Residue replacements in a nanobody designed against a RelE/StbE toxin

The starting design is a 112-residue nanobody (VHH) that sits across helices and strands of its target, a bacterial mRNA interferase toxin of the RelE/StbE family from a type II toxin-antitoxin system. All structures and binding outcomes here are predictions, with no experiments behind them.

Target sequence: MREVIITSSFKKDYKRLKRSARYNMDELQKVVEQLSISILPLAQKYRDHSLTGNLNYCRECHIRPDWLFIYRLDENDLVLVRTGSHSDLSNLQNG

Starting nanobody: EVQLVESGGGLVQAGGSLRLSCVASGITISKRLMAWYRQPPGNERDWVATIGYTAANSADSVKGRFTVSRDNAKNTLYLQMNSLEPEDTATYYCWDFLDDIWGQGTLVTVSS

Folding the sequences together gives this model.
């Protein structure tokens, strides 16, 4: 069971998505709750996987096919790193 | 406007019990991910307990002694604190994930 920690980058991403009206933010809350309270793994539809490079120690899942959620999972903490479309987050993955 | 207002803090002797309330306005809390945090004097804010739609959990330091719950009819989050110890002395805050809103806090002082 984990504490949820919101980074400043995630907070900016979140506000942008909430304002756009294209995103049902309850869907993101469900995944955050599962990662903070429930035992993994996430359902296969979320396509959850590890990241590398400058996002080492992070994982990525798909809330929807073009709605990414990047997080870090420690024994005691769930750190919310970024969220958005592939286009929104393109510079993070170098490629 | 979303607001969270904590209440129920006060002075209590060690071994005693206290129930904190967090009344929400501007949102309906019934399925929201919410948490209690505390800040002991001179220290950083520590996580206490989280409640979501399907489950709840608490920090190891308060395991078995503190219980988080909510009353949807009153739009209120609760923290039931039993077997209080002087180390539980802190200002207690409630937090809402979706809007990242904090209450102003309520002070709990546990005397030995």
């Amino acid at each position: 069971m984990r504490e949820v920690i919101i980074t400043s980058s995630f907070k900016k991403d979140y506000k942008r998505l909430k304002r756009s009206a294209r995103y049902n933010m309850d869907e993101l809350q469900k995944v955050v709750e599962q990662l903070s309270i429930s035992i993994l793994p996430l359902a296969q539809k979320y396509r959850d996987h590890s990241l590398t490079g400058n996002l080492n120690y992070c994982r990525e899942c798909h809330i929807r096919p073009d709605w990414l959620f990047i997080y870090r999972l420690d024994e005691n903490d769930l750190v919310l790193v970024r969220t958005g479309s592939h286009s929104d987050l393109s510079n993070l993955q170098n490629g | 406007e979303v607001q969270l207002v904590e209440s129920g803090g006060g002075l209590v002797q060690a071994g005693g019990s206290l129930r904190l309330s967090c009344v929400a306005s501007g949102i309906t809390i019934s399925k929201r991910l919410m948490a209690w945090y505390r800040q002991p004097p001179g220290n950083e804010r520590d996580w206490v307990a989280t409640i979501g739609y399907t489950a709840a959990n608490s920090a190891d330091s308060v395991k078995g002694r503190f219980t988080v719950s909510r009353d949807n009819a009153k739009n209120t989050l609760y923290l039931q604190m039993n077997s209080l110890e002087p180390e539980d002395t802190a200002t207690y805050y409630c937090w809402d994930f979706l809007d990242d809103i904090w209450g102003q806090g309520t002070l709990v002082t546990v005397s030995s």

Numbering is sequential along each chain and follows no antibody scheme. In the binder's CDR3, Trp95 rests on target Ile6, and Phe97 lies against Ile6, Gln29, Val32 and Leu80. Binder Leu98 meets target Tyr14, Met25 and Gln29, while Asp99 and Asp100 pair with target Lys18 and Lys11. The CDR1 backbone hydrogen bonds to target Gln29, and CDR2 bonds to Glu33 and touches Met1 and Ile37. From the framework, Tyr37 bonds to the backbone of target Val4, and Trp47 leans on target Glu3.

Round 1 combines G52Y, A56F and L98F. Binder Gly52 and Ala56 only graze target Glu33 and Met1, respectively. Leu98 lies against target Met25 and Gln29 and makes a backbone hydrogen bond to Tyr14. If we introduce these replacements, what we see is much looser predicted binding. The variant has no reliable pose to inspect. Three new aromatic rings may crowd the interface, but their effects cannot be separated.

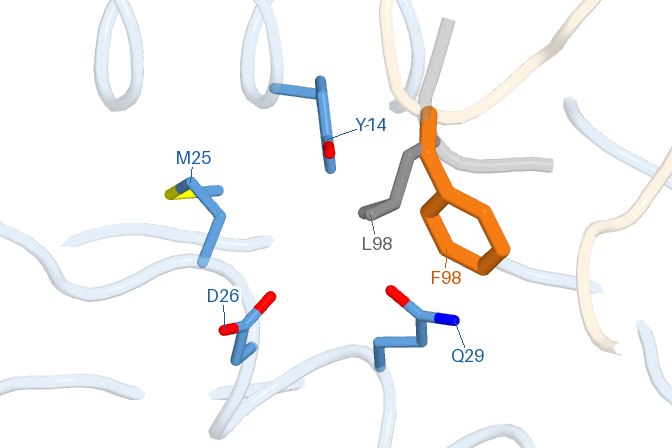
L98F with target Tyr14, Met25, Asp26 and Gln29, showing the old side chain in gray, the new one in orange and the target's residues in blue. Dashes in these pictures mark polar contacts in a single prediction; the text counts only contacts that most of the models share.

Round 2 returns to the start for R32N, L98I and D100H. Binder Arg32 only brushes target Gln29, Leu98 covers target Met25 and Gln29, and Asp100 forms the salt bridge to target Lys11. For this variant, the predicted strength of binding shrinks. Its placement is too uncertain to show which replacement is responsible.

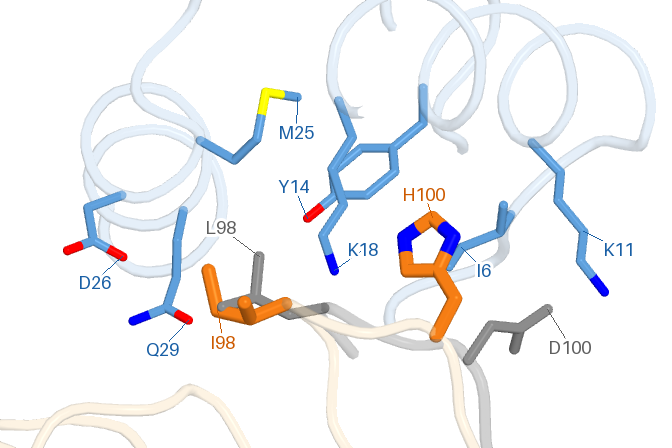
L98I and D100H with target residues including Lys11, Tyr14, Met25 and Gln29.

Round 3 tries R32E, G52L and L98I. Arg32 and Gly52 have marginal contact with target Gln29 and Glu33, while Leu98 sits on target Met25 and Gln29. Relative to the best design so far, still the start, the combination greatly weakens the modelled association, and no dependable pose emerges. The charge reversal, the bulk replacing glycine and isoleucine's branching near the backbone are all possible causes.

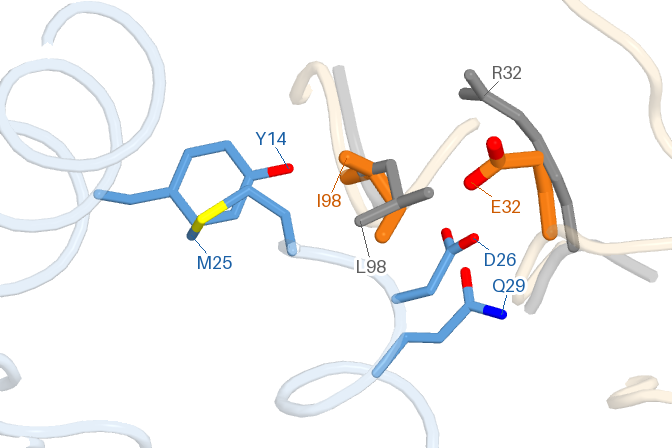
L98I and R32E, laid onto the earlier design's pose, with target Tyr14, Met25, Asp26 and Gln29.

Round 4 makes the single replacement L33Y in CDR1, where the leucine rests against target Gln29 and bonds to it through its backbone. With tyrosine there, we see far looser predicted binding. The new contacts cannot be assigned, but a long, rigid ring probably fits poorly in the leucine's space and could push the backbone away from its partner.

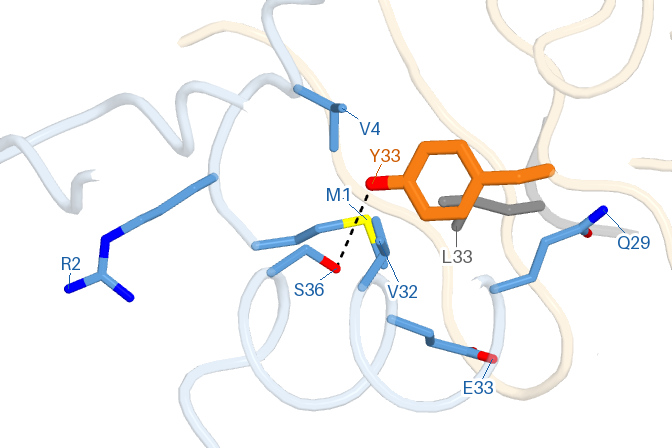
L33Y with target residues including Val4, Gln29, Val32 and Glu33.

Round 5 is N57Y in CDR2, where the asparagine lies against target Met1. For the N57Y variant, computed binding strength falls, and the pose becomes uncertain. An aromatic ring can be a good partner for methionine, so the trouble may be a lack of room.

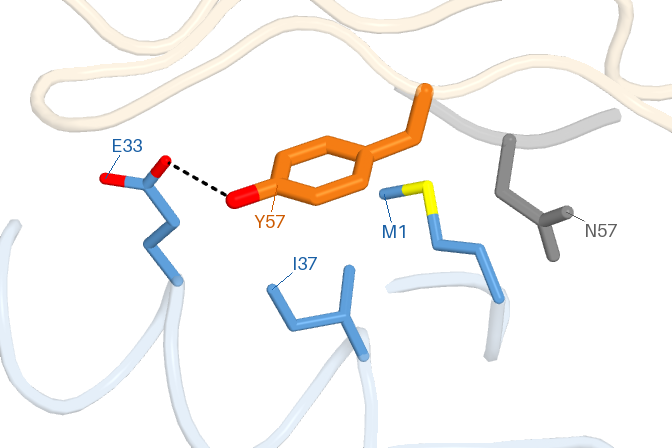
N57Y with target Met1, Glu33 and Ile37.

Round 6 is R32A, which trims a binder arginine that hardly reaches target Gln29. Relative to the best design so far, it weakens the predicted association. There is no trustworthy pose, and so faint an original contact does not explain the loss.

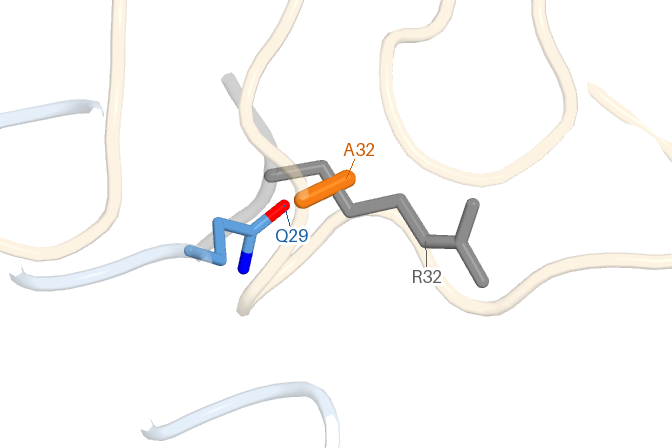
R32A with target Gln29.

Round 7 is D99P, replacing the CDR3 aspartate that pairs with target Lys18. If we introduce the proline, modelled binding is much looser, with no settled placement on the target. Proline cannot form a salt bridge, and it also restricts the backbone, so it may both remove an attraction and distort the loop carrying binder Phe97 and Leu98.

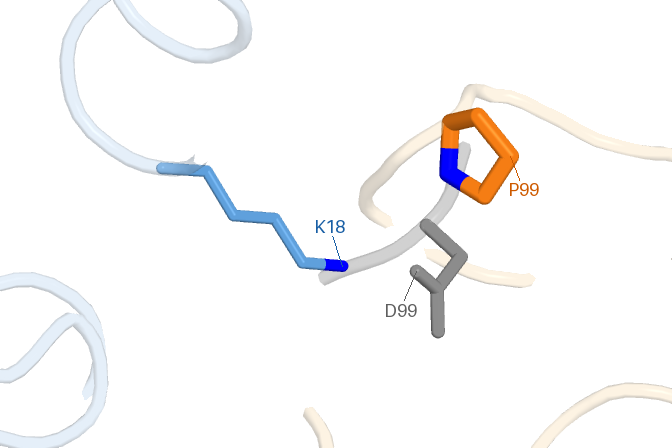
D99P with target Lys18.

Round 8 is R32F, putting an aromatic ring where the arginine skims target Gln29. For this variant, the predicted strength of binding drops sharply, and its contacts cannot be read reliably. Since both a small and a large nonpolar residue do worse, arginine may contribute through its charge or by supporting the shape of CDR1.

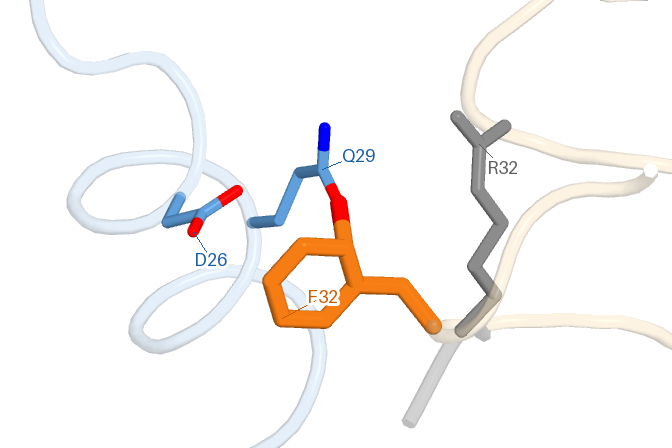
R32F with target Asp26 and Gln29.

Round 9 is G52S, adding a small side chain to a CDR2 position just within reach of target Glu33. Compared with the starting design, still the best so far, it weakens the computed association and leaves the pose in doubt. If even serine is unwelcome, the site may be very tight or need a backbone conformation that favors glycine. Either would fit the earlier combinations containing tyrosine or leucine here.

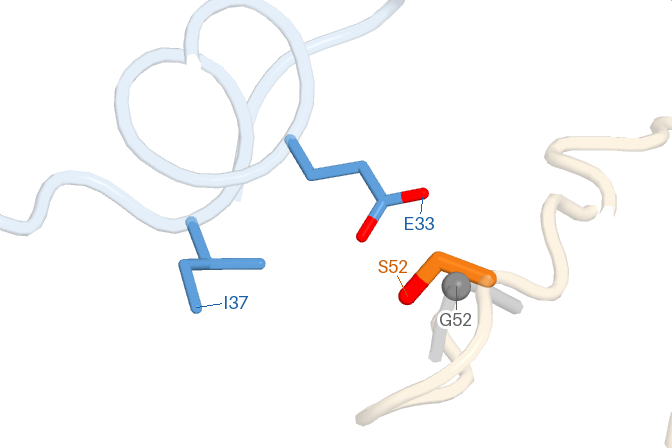
G52S with target Glu33 and Ile37.

Round 10 is D100L, exchanging the aspartate that pairs with target Lys11 for a nonpolar residue. If we introduce D100L, what we see is much tighter predicted binding. The salt bridge is gone, and binder Leu100 now lies against target Tyr14. An exposed salt bridge often earns little because water already solvates both charges well, so covering an aromatic surface is probably the better use of this position. D100L is carried forward.

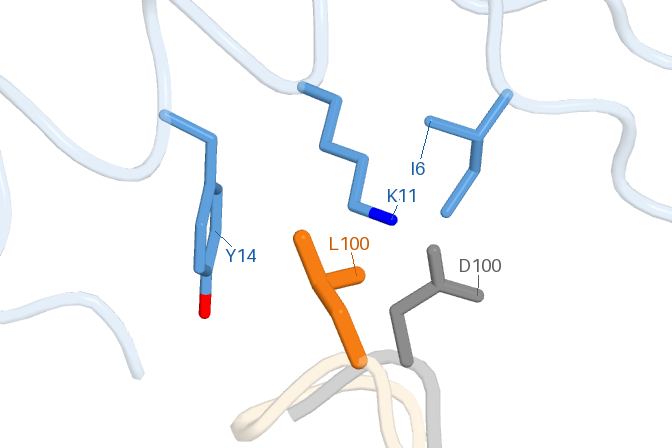
D100L with target Ile6, Lys11 and Tyr14.

Round 11 adds D99Q to that design, changing the binder's salt-bridge partner for target Lys18. For this variant, the expected strength of binding shrinks. Gln99 still reaches the lysine, but with a hydrogen bond from a neutral amide. Together with the proline result, this suggests that the negative charge matters at position 99, even though it is dispensable next door. Asp99 stays.

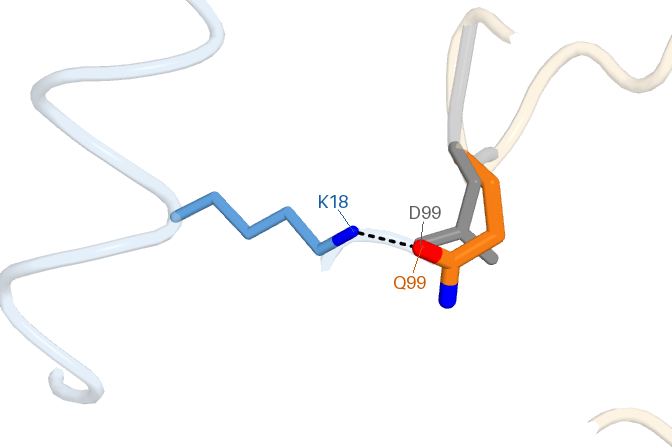
D99Q with target Lys18.

Round 12 combines Y53Q, W95L and F97N. Binder Tyr53 bonds through its backbone to target Glu33, and Trp95 rests on target Ile6. Phe97 at this stage touches target Ile6, Tyr14, Gln29, Val32 and Leu80. Relative to the best design so far, the set greatly weakens the predicted association.

Gln53 keeps the backbone bond, but Leu95 makes no lasting contact and Asn97 touches only target Val4. Binder Lys31 and Leu98 lose their backbone bonds to target Gln29 and Tyr14, and binder Arg32 ends up near the like charge of target Lys18. New contacts, such as a bond from binder Tyr37 to target Glu3, do not compensate. Losing the aromatic cover over a largely hydrophobic patch is the likeliest cause, though no replacement is tested alone.

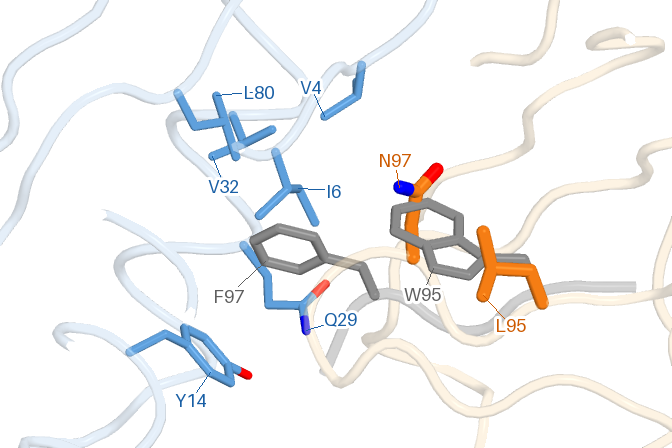
F97N and W95L with target Val4, Ile6, Tyr14, Gln29, Val32 and Leu80.

Round 13 tries R32H, T54N and A55N. Arg32 grazes target Gln29, Thr54 bonds to target Glu33 through both backbone and side chain, and Ala55 rests on target Ile37. With these replacements we see looser modelled binding. His32 remains peripheral, and Asn54 all but loses contact with the glutamate. Asn55 picks up a hydrogen bond to it while staying against Ile37. That bond may be a poor trade for those lost at position 54, but removing Arg32 could also account for the result.

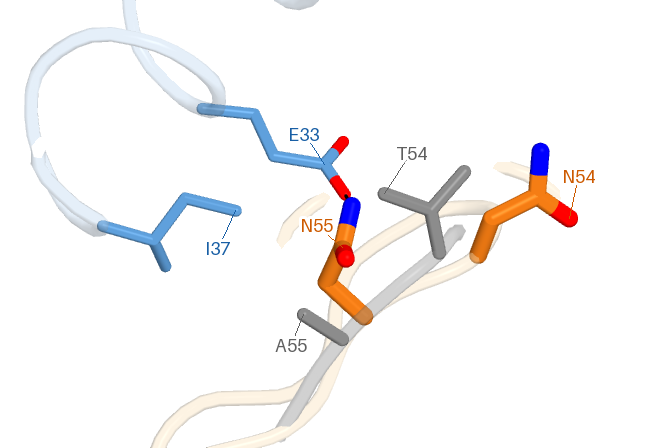
A55N and T54N with target Glu33 and Ile37.

Round 14 is T54L, again on the D100L design, removing the hydroxyl that bonds to target Glu33. For the T54L variant, the predicted strength of binding grows. Leu54 retains the backbone bond and now lies against both Glu33 and Ile37 on the target helix. A glutamate has a nonpolar stem as well as a charged tip, and covering that stem and the nearby isoleucine plausibly outweighs the lost hydroxyl bond. T54L is kept alongside D100L.

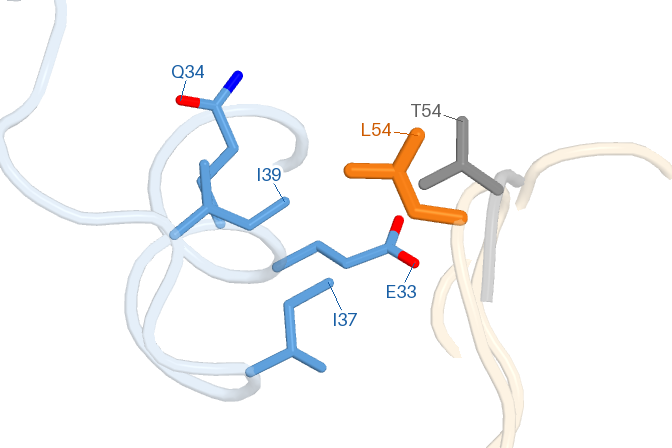
T54L with target Glu33, Gln34, Ile37 and Ile39.

Round 15 combines R32G, L33F and G52F. Binder Arg32 and Gly52 still only skim target Gln29 and Glu33. Leu33 keeps its backbone bond to target Gln29 and now nestles against Gln29, Val32 and Glu33. Against the best design so far, the combination greatly weakens the computed association and gives no credible pose. This agrees with the single replacements at all three positions, and crowding by the new rings may contribute.

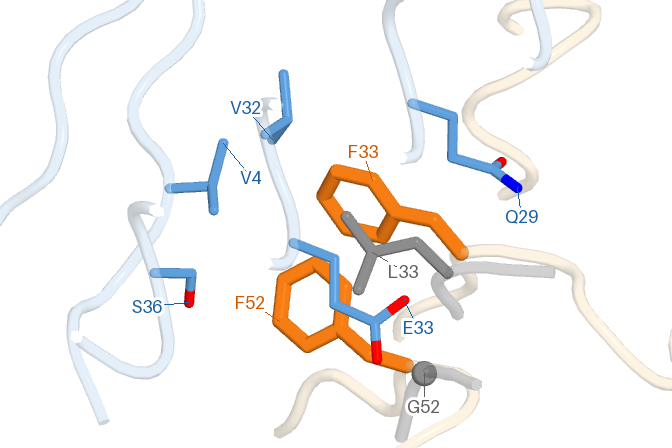
L33F and G52F with target Val4, Gln29, Val32, Glu33 and Ser36.

Round 16 tries R32M, L54Y and F97I. Arg32 is at the fringe of target Gln29, Leu54 covers target Glu33 and Ile37, and Phe97 fills the patch around target Ile6, Tyr14 and Leu80. If we introduce all three, predicted binding is far looser.

The nanobody shifts on the target. Met32 stays marginal, while Tyr54 keeps its backbone bond, spreads over target Lys30, Glu33, Gln34 and Ile39, and hydrogen bonds to Gln34. Ile97, however, reaches only target Val4, and CDR1 loses part of its hold on Gln29. The resemblance to round 12 points toward the missing phenylalanine without proving it. One residue can gain contacts while the interface as a whole deteriorates.

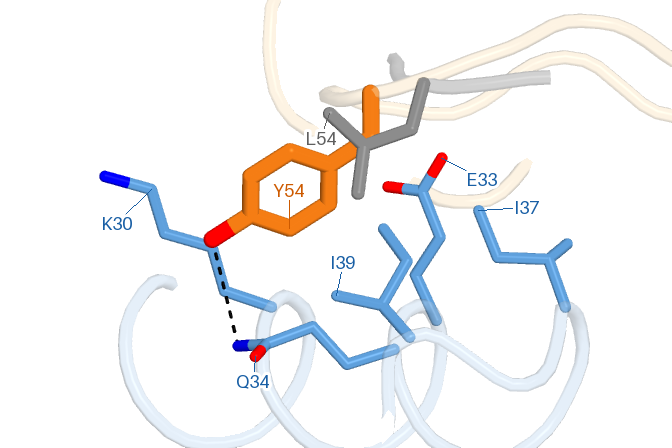
L54Y with target Lys30, Glu33, Gln34, Ile37 and Ile39.

Round 17 changes CDR2 with Y53E, A56T and N57G. Tyr53 makes a backbone bond to target Glu33, Ala56 brushes target Met1, and Asn57 rests against that methionine. For this variant, modelled binding strength rises. Glu53 preserves the backbone bond, and Thr56 and Gly57 have only glancing contact with Met1, so the contacts at these positions do not explain the gain. Glycine might let the loop settle more comfortably, but the credit belongs to the set. All three are carried forward.

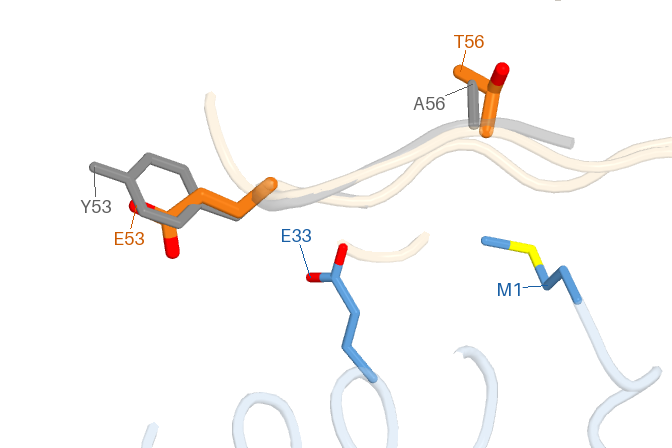
Y53E and A56T with target Met1 and Glu33.

Round 18 is A55L. In the current design, Ala55 touches target Ile37 and also makes a backbone bond to target Glu33. Relative to the best design so far, the replacement weakens the predicted association. Leu55 still touches Ile37, but its backbone bond is gone, and neighboring Leu54 loses its packing against Glu33 and Ile37. Elsewhere, binder Leu33 gains contact with target Val32, and binder Tyr37 bonds to the backbone of target Val4. The larger side chain seems to lever CDR2 away from the helix, so Ala55 stays.

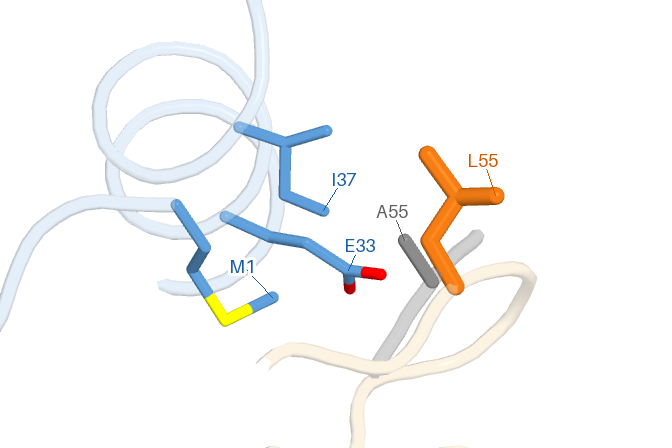
A55L with target Met1, Glu33 and Ile37.

Round 19 combines A55S, G57R and L98T. Ala55 engages target Glu33 and Ile37, and Gly57 scarcely meets target Met1. Leu98 now lies against target Met25, Asp26 and Gln29, with backbone bonds to Tyr14 and Lys18. With these replacements, we see much looser predicted binding and no pose firm enough to interpret. Threonine may cover the leucine's patch poorly, and arginine may be too bulky at position 57, as tyrosine seems to be, but neither effect is isolated.

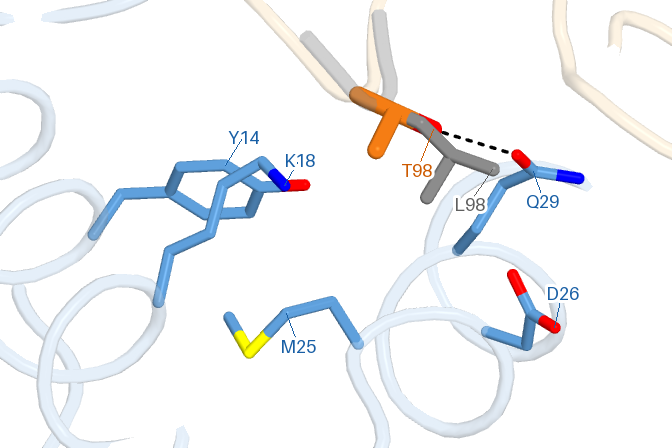
L98T with target Tyr14, Lys18, Met25, Asp26 and Gln29.

The best design overall comes from round 17 and carries Y53E, T54L, A56T, N57G and D100L. It is predicted to bind far better than the start, and its interface is modelled with confidence.

Final sequence: EVQLVESGGGLVQAGGSLRLSCVASGITISKRLMAWYRQPPGNERDWVATIGELATGSADSVKGRFTVSRDNAKNTLYLQMNSLEPEDTATYYCWDFLDLIWGQGTLVTVSS

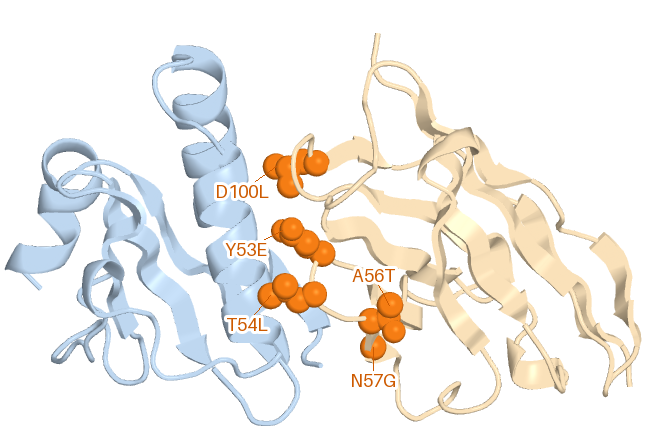
The whole final complex, with the target in pale blue, the binder in pale orange and the side chains that differ from the start as orange spheres.

Against this target, the predictions favor a largely hydrophobic CDR3 with a well-placed negative charge. Binder Trp95 and Phe97 supply aromatic cover around target Ile6, and Leu98 lies over target Met25, Asp26 and Gln29, although the evidence for these three comes only from combined replacements. Single replacements support aspartate at position 99, paired with target Lys18, and leucine at position 100, against target Tyr14 and Lys15.

Along the target helix bearing Gln29, Glu33 and Ile37, the predictions favor backbone hydrogen bonds from binder positions 31, 33 and 53 to 55, with leucines at 33 and 54 and a small alanine at 55. Arg32 and Gly52 are best retained despite their slight contact, and Glu53, Thr56 and Gly57 are supported as a group. Binder Trp47 and Thr50 complete the interface at target Glu3 and Met1. The changes to avoid, on this computed evidence, are extra bulk at 33, 52, 55 or 57, loss of the charge at 99, and combinations that remove Phe97 or Leu98.